# Tuning an antibody Fv against Immunity protein 30

The target is Immunity protein 30 of a polymorphic toxin system from Micromonospora pisi.

Target sequence: MVITSFRHIVTRVGEALEAQFPGVNYEEIEPDLRSLVAVVTGHPRHTADFEEEFISLLQSDNPGKTEILQYSMHLLRWPSVRAATENLLLVSDDPRAARTFERILEAFEPDWEDRDLFADFRS

Starting design, each chain numbered sequentially: VH: QVQLVQSGGGVVQPRRSLRLSCAASGFTSSKSATHWVRQAPGKGLEWVAVIFNSGSKKYYADSVKGRFTVSRDNSKNTLYLQMNSLRAEDTSVYYCARYDVDISVPRAKVTASMTWGQGTLVTVSS VL: QPVLTQPPSASGSPGQRVTISCSGSSSKSGRLIVNWYQQLPGTAPKLLIYSHSNRPSGVPDRFSGSKSGTSASLAISGLQSEDEAVYYCAAFRYSLYYSLVFGGGTKLTVL

Computed backbone of the complex, before any changes:
């Protein structure tokens, strides 16, 4: 149930970003990113399931992977997702994948390069 | 059983060259990076270089850049460290060490492990 | 490259808890990925902790790692005589370049 809602939002963000090629319209996706985190925080007994979903997303081709993980992990800062991203980076042969993992890891810090692209994180 | 077996060390004069080998067996993961790490007698560990699974991505410590080259032969599952223009300060035990990332399906769990070779002594002496 | 600082030695009695610190030299040390290695006398190093606090298969749970800001810590509880070794922290830098740096090592003596 809640995992189905999570996956539906992830799919919707990916579809929106695919339609926006080559740029990213953060105003279009940020309401869905808020809703995704609200599903996660509203169902804490499912945290292990959501961790698995985020780690699966790291390894997927979803066009929204970077934005979903940056937004969510800036708020949640889950050690399991951080560790998964770090280890995938440490062995990544693909420069594009490595850059994606680097950008996601930056969002775990209070300040980071892409922070102000998200309206919710501008102070 | 995973294993790294090293060979190719020895005593060599300064400004000469030596090639170390690191033969891998038993590994099933495709997500890996193999490091060369050295340890001078009575000293700590010093990172030397890394080569990624594809062999196309490589990085070197500043102390060896331009003198050392990492390469691989996939038909033999063997990595090499070519050491040129050797100096006395290159005297060390050289280790190859493979960092593997394993992904458990269907749980998507990501874990790491590291396998070390037995070490190979290189002595650079006049 | 960052410098990783460890105390050169540590000691404890059997059954006790010992901690080994590892601190970075720069403000960007909080972006490092820290692993811990154990080197028993006359042997190759062994991975003890990866990504700050994770244990590989086969490492006992009396070994634990943590990170706070620019510092990392390895804790060994229930100290045993076979824990006598040199312990290294190591950090991977993921911004700009891939690089690895080792701390100077901490020689642990079991009294």
């Amino acid at each position: 149930m809640v995992i189905t809602s999570f996956r539906h939002i992830v799919t919707r963000v990916g579809e929106a970003l695919e339609a926006q090629f080559p740029g990213v319209n953060y105003e279009e996706i940020e309401p869905d990113l808020r809703s995704l985190v609200a599903v996660v925080t509203g169902h804490p007994r499912h945290t292990a399931d959501f961790e698995e979903e985020f780690i699966s997303l790291l390894q997927s081709d979803n066009p929204g992977k970077t934005e979903i993980l940056q937004y969510s992990m800036h708020l949640l800062r889950w050690p399991s997702v951080r560790a998964a991203t770090e280890n995938l980076l440490l062995v990544s042969d693909d420069p594009r994948a490595a850059r994606t993992f680097e950008r996601i890891l930056e969002a775990f810090e209070p300040d980071w390069e892409d922070r102000d692209l998200f309206a919710d994180f501008r102070s | 059983q995973v294993q790294l077996v090293q060979s190719g060390g020895g005593v060599v004069q300064p400004r000469r060259s030596l090639r170390l080998s690191c033969a891998a067996s038993g590994f099933t993961s495709s997500k890996s990076a193999t490091h060369w790490v050295r340890q001078a007698p009575g000293k700590g560990l010093e990172w030397v270089a890394v080569i990624f699974n594809s062999g196309s991505k490589k990085y070197y410590a500043d102390s060896v850049k331009g003198r050392f080259t990492v390469s691989r032969d996939n038909s033999k599952n063997t990595l090499y460290l070519q050491m040129n223009s050797l100096r006395a300060e290159d005297t060390s035990v050289y280790y190859c060490a493979r960092y593997d990332v394993d992904i458990s399906v269907p749980r998507a769990k990501v874990t790491a492990s590291m396998t070390w070779g037995q070490g190979t002594l290189v002595t650079v002496s006049s | 490259q960052p410098v990783l600082t460890q105390p050169p030695s540590a000691s404890g009695s059997p059954g006790q808890r010992v901690t080994i610190s590892c601190s970075g030299s720069s403000s960007k040390s909080g972006r490092l990925i820290v692993n811990w290695y154990q080197q028993l006398p006359g042997t190759a190093p062994k991975l003890l902790i990866y990504s700050h606090s994770n244990r590989p298969s086969g490492v006992p749970d009396r070994f634990s790692g943590s990170k706070s800001g620019t510092s990392a810590s390895l804790a060994i509880s229930g100290l045993q005589s076979e824990d006598e070794a040199v312990y290294y922290c190591a950090a991977f830098r993921y911004s700009l370049y891939y690089s690895l740096v080792f701390g100077g090592g901490t020689k642990l003596t079991v009294l």

Nothing here is measured in a lab: the structures are predicted, and each effect is judged by a model's score for the interface.

## Light Y94->R

Can arginine replace this CDR-L3 tyrosine?

Result: The mutant is a far poorer predicted binder. Light Y94 rests against target L89, E102 and L105, whereas the arginine only grazes target E28 and P31 in a different pose. The starting design stays.

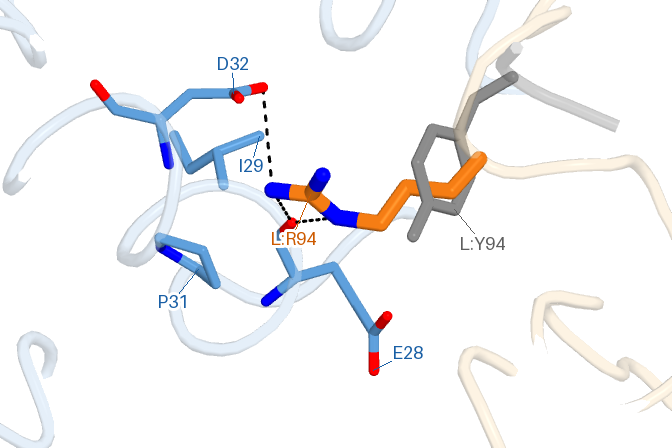
Light Y94->R with target E28 and P31, showing the old side chain in gray, the new in orange and the target in blue. Each close-up shows one of several predicted models, with close polar atoms joined by dashes; the discussion ignores those that don't recur across predictions.

## Light Y94->N

What about a small polar side chain here?

Result: It is far inferior by the score, and the model cannot place the antibody with confidence. Asparagine is probably too short and polar to cover target L89 and L105.

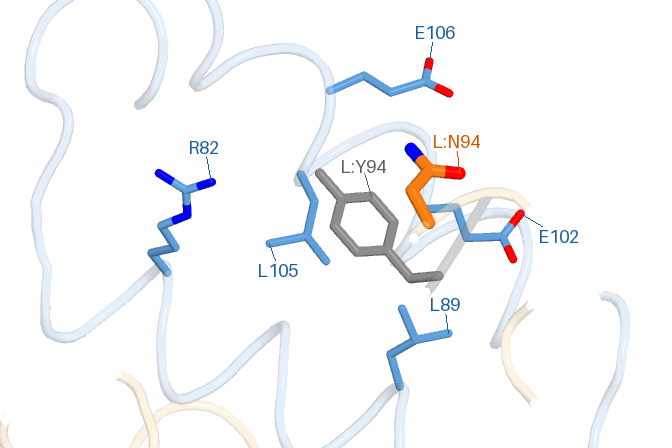
Light Y94->N with target L89, E102 and L105.

## Heavy K57->T

Does CDR-H2 need this lysine?

Result: The score is essentially unchanged, so lysine stays. It hydrogen-bonds to the backbone of target S92 and leans on D93. Threonine bonds to the D93 backbone instead, apparently a fair trade, although light S51 loses its bond to target E86.

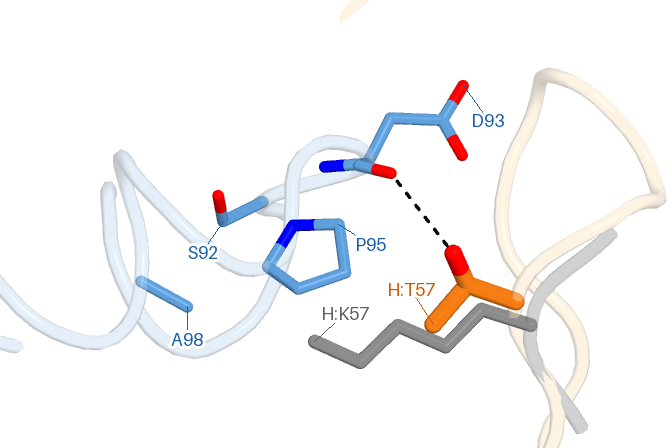
Heavy K57->T with target S92 and D93.

## Heavy S54->K + light Y50->L + light Y94->R + light Y98->L

What happens when a serine and three tyrosines change together?

Result: The mutant is far inferior by the score, with no reliable pose. Heavy S54 had hydrogen-bonded to target D93, light Y50 touched N87, light Y94 covered L89 and L105, and light Y98 gripped L90. No single swap can take the blame.

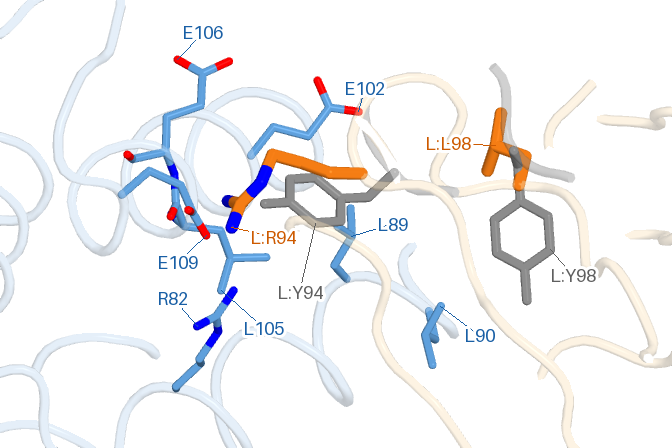
Light Y94->R and Y98->L with target L89, L90 and L105.

## Light Y94->P

Can proline's ring stand in for tyrosine's?

Result: This is a much poorer predicted binder, and its placement is uncertain. Proline has little reach toward target L89 and L105, and it may also distort the loop.

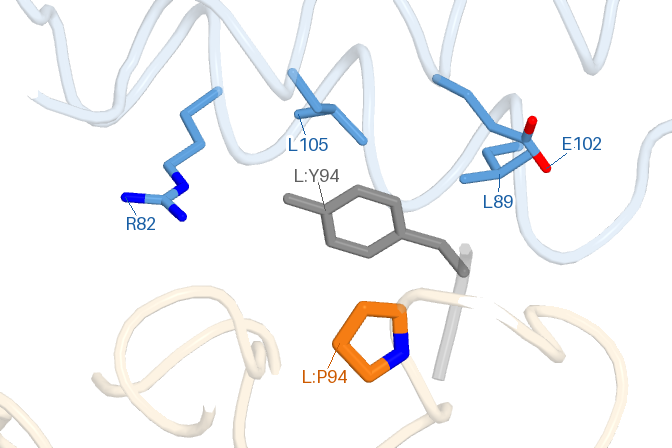
Light Y94->P with target L89, E102 and L105.

## Heavy Y99->D

How does an acid fare in CDR-H3?

Result: The mutant is inferior by the score. Heavy Y99 hydrogen-bonds to target N87 and lies against L90. Aspartate forms a salt bridge with target R96 in another pose, which apparently does not make up for those contacts.

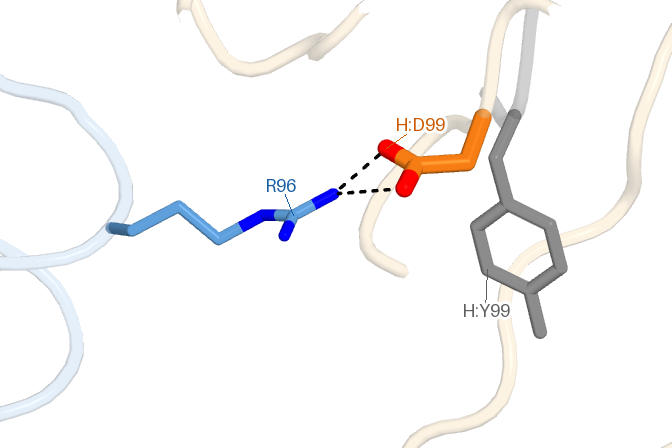
Heavy Y99->D with target R96.

## Light Y94->F

Does this tyrosine's hydroxyl matter?

Result: The two designs are about level by the score, and tyrosine stays. Phenylalanine keeps target L89 and E102 but gives up L105, while the pose shifts and heavy S54 stops packing against target D93. The hydroxyl seems dispensable.

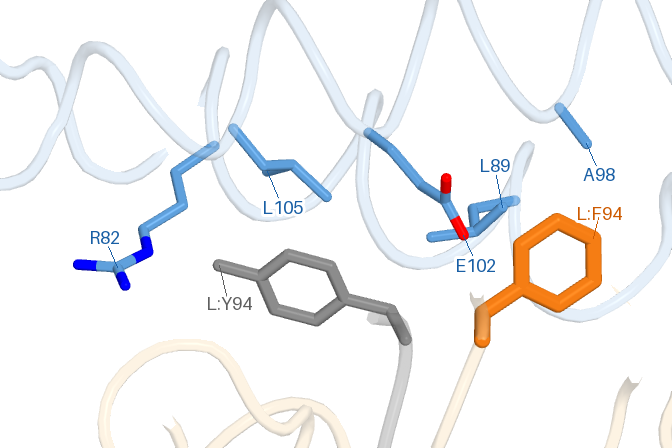
Light Y94->F with target L89, E102 and L105.

## Heavy S56->D + heavy M114->E + light Y94->I + light S99->N

What does isoleucine do in CDR-L3, alongside three polar swaps?

Result: The mutant is a poorer predicted binder. Light I94 retains only target L89, and the other three positions make no stable contact before or after. The pose shifts, rearranging CDR-H2's bonds to target S92 and D93. Lost coverage may contribute, but the swaps cannot be separated.

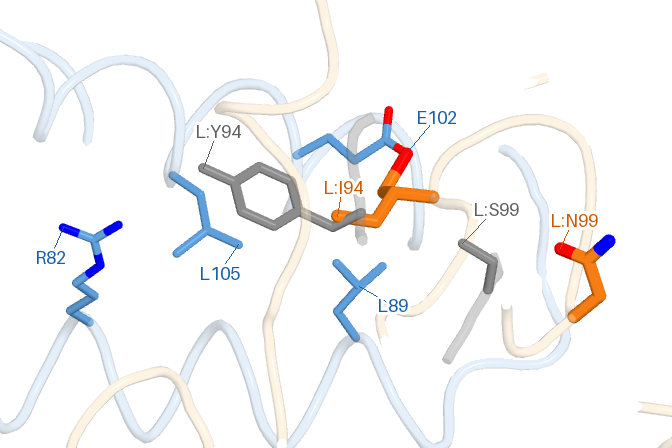
Light Y94->I and S99->N with target L89, E102 and L105.

## Light I33->T

Can this CDR-L1 position turn polar?

Result: By the score, threonine is far inferior. Isoleucine sits against target E86 and L90, while threonine hydrogen-bonds to target E28 in a different pose. The original site probably needs nonpolar cover for L90.

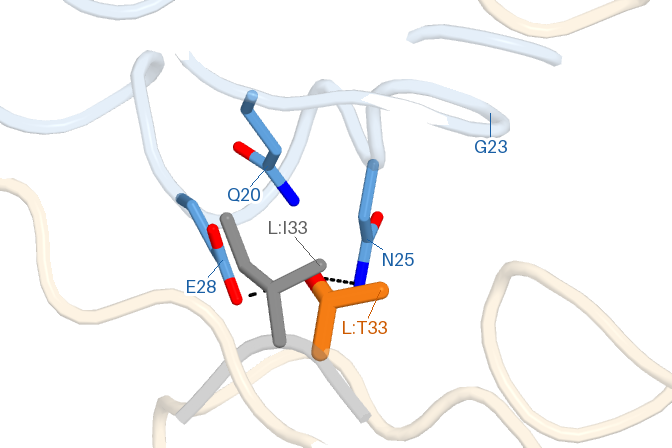
Light I33->T with target E28.

## Heavy F52->D + heavy S54->R + light G30->K + light I33->W

How do three new charges and a tryptophan fare in CDR-H2 and CDR-L1?

Result: They make a far poorer predicted binder with no dependable pose. Heavy F52 had covered target V91 through D93, heavy S54 bonded to D93, light G30 brushed E109, and light I33 met E86 and L90. Lost packing or crowding could be responsible.

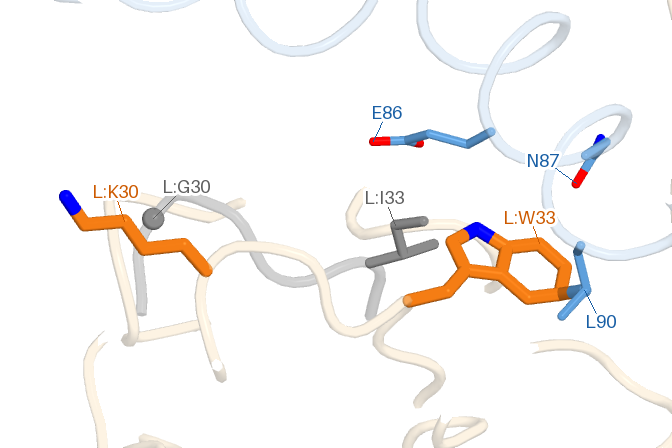
Light I33->W and G30->K with target E86, N87 and L90.

## Light S51->R

Does arginine suit this CDR-L2 spot beside target E86?

Result: The mutant is far inferior by the score and cannot be placed confidently. Serine fits against target A83 and hydrogen-bonds to E86 and N87. Arginine likely lacks room, despite its complementary charge.

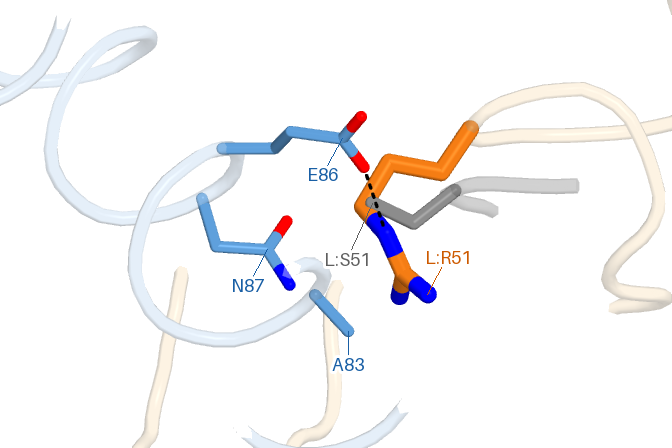
Light S51->R with target A83, E86 and N87.

## Heavy Y99->S

Is a hydroxyl enough at this CDR-H3 position?

Result: Serine gives a much poorer predicted binder, without a convincing pose. Like aspartate, it lacks the ring that presumably lets tyrosine cover target L90 while reaching N87.

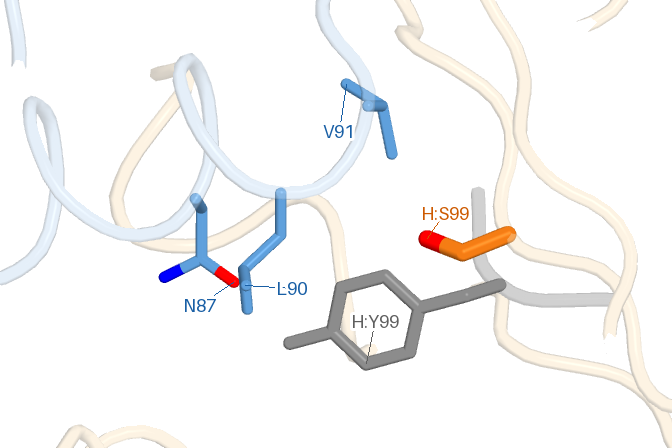
Heavy Y99->S with target N87 and L90.

## Light N54->F

What does an aromatic ring do in CDR-L2?

Result: The mutant is a better predicted binder and becomes the best design so far. Asparagine only skims target A83, whereas phenylalanine settles against both P79 and A83. The gain plausibly comes from covering this nonpolar patch of helix.

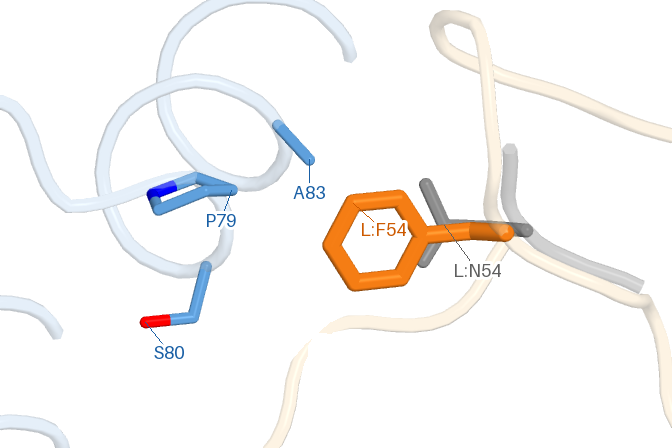
Light N54->F with target P79, S80 and A83.

## Light Y50->L

Can leucine replace this framework tyrosine?

Result: It is far inferior by the score to the best design so far, and no pose is reliable. Tyrosine lies against target N87, and its flat ring may suit that amide better than branched leucine does.

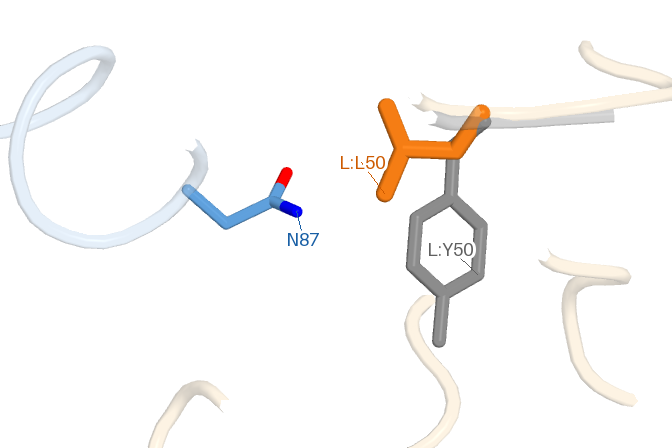
Light Y50->L with target N87.

## Light F92->H

What about a smaller, more polar ring in CDR-L3?

Result: Histidine is superior by the score and is carried forward. Both rings touch target L90, so the local contact does not explain the gain. Elsewhere, the heavy R107 backbone bonds to target E52, and light R31 packs against E109 and bonds to the D111 backbone. Light Y94 lets go of target L89 and E102.

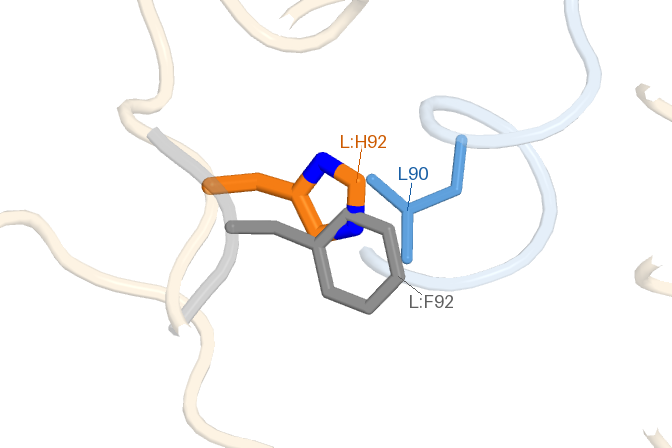
Light F92->H with target L90.

## Light Y94->R

How does arginine fare with light F54 and H92 in place?

Result: It is a far poorer predicted binder than the best design so far, which stays. The tyrosine now touches just target L105, yet its replacement again sends the antibody to a different pose, with arginine against target E28.

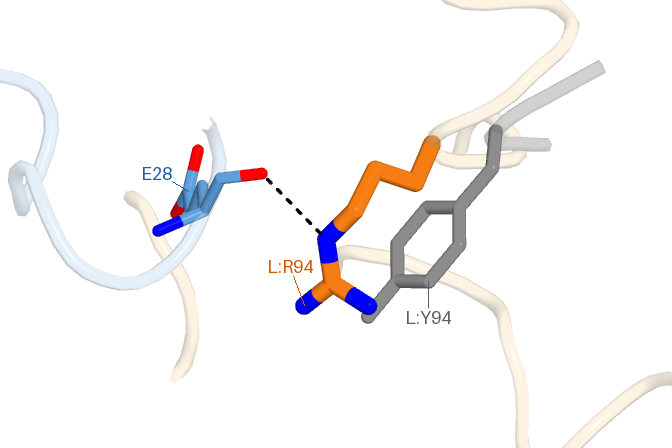
Light Y94->R with target E28.

## Heavy A33->V + heavy D100->T + heavy A108->P + light Y94->R

What happens when that arginine comes with swaps in CDR-H1 and CDR-H3?

Result: The mutant is superior by the score and is kept. Light R94 now packs against target L105, hydrogen-bonds to its backbone and forms a salt bridge with E109. Heavy V33 presses on target V91, which alanine only grazed.

Heavy P108 keeps alanine's contact with target E52 but not I55, and heavy position 100 makes no stable contact either way. Heavy K31 and I103 leave target L88, and heavy R107 loses its backbone bond to E52.

Since arginine alone fails on the same background, the heavy swaps together seem to make it workable, perhaps by steadying the pose. None can be credited individually.

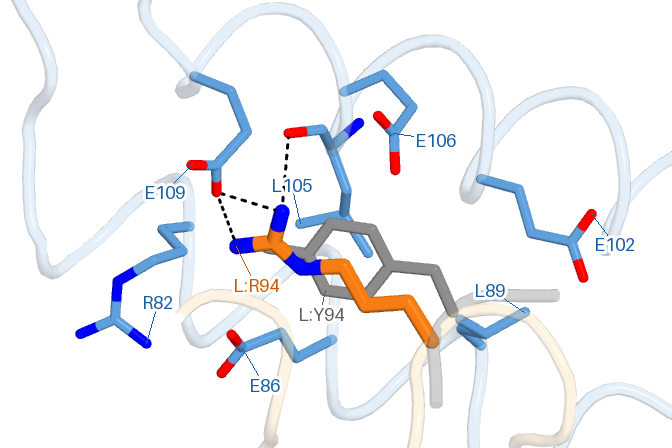
Light Y94->R with target L105, E106 and E109.

## What this target wants from a binder

The best design overall carries heavy A33->V + heavy D100->T + heavy A108->P + light N54->F + light F92->H + light Y94->R. It is a far better predicted binder than the start, with a confidently modelled interface.

Final design: VH: QVQLVQSGGGVVQPRRSLRLSCAASGFTSSKSVTHWVRQAPGKGLEWVAVIFNSGSKKYYADSVKGRFTVSRDNSKNTLYLQMNSLRAEDTSVYYCARYTVDISVPRPKVTASMTWGQGTLVTVSS VL: QPVLTQPPSASGSPGQRVTISCSGSSSKSGRLIVNWYQQLPGTAPKLLIYSHSFRPSGVPDRFSGSKSGTSASLAISGLQSEDEAVYYCAAHRRSLYYSLVFGGGTKLTVL

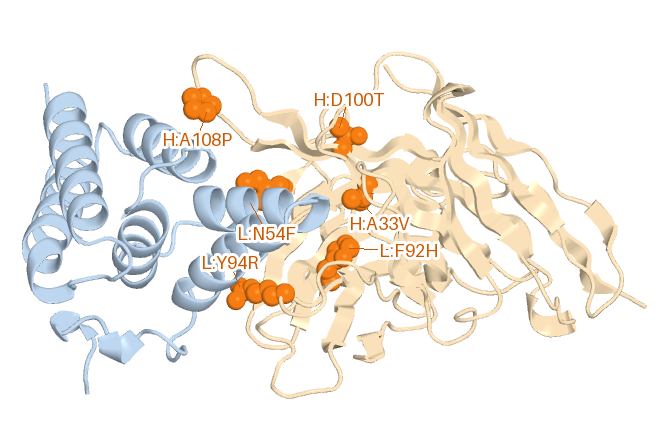
The final complex, with the target pale blue, the binder pale orange and the changed side chains as orange spheres.

The predictions favor nonpolar and aromatic cover for the target helix around N87, L90 and V91. Heavy Y99 and light Y50 supply rings at N87. Light I33 and H92 meet L90, while heavy V33, F52 and V101 cover V91. Light F54 extends the cover to target P79 and A83.

Small hydrogen-bonding side chains appear to suit the polar spots: light S51 at target E86 and N87, and heavy S54 at D93. Heavy position 57 accepts lysine or threonine. Arginines pair with the outlying acids, heavy R107 with target D49 and E52, and light R31 with E106.

Light position 94 depends on context. Tyrosine or phenylalanine serves in the starting design, while arginine is favored only alongside the three heavy swaps.

The predictions argue against small polar residues at heavy 99 or light 33, leucine at light 50, arginine at light 51, and asparagine or proline at light 94.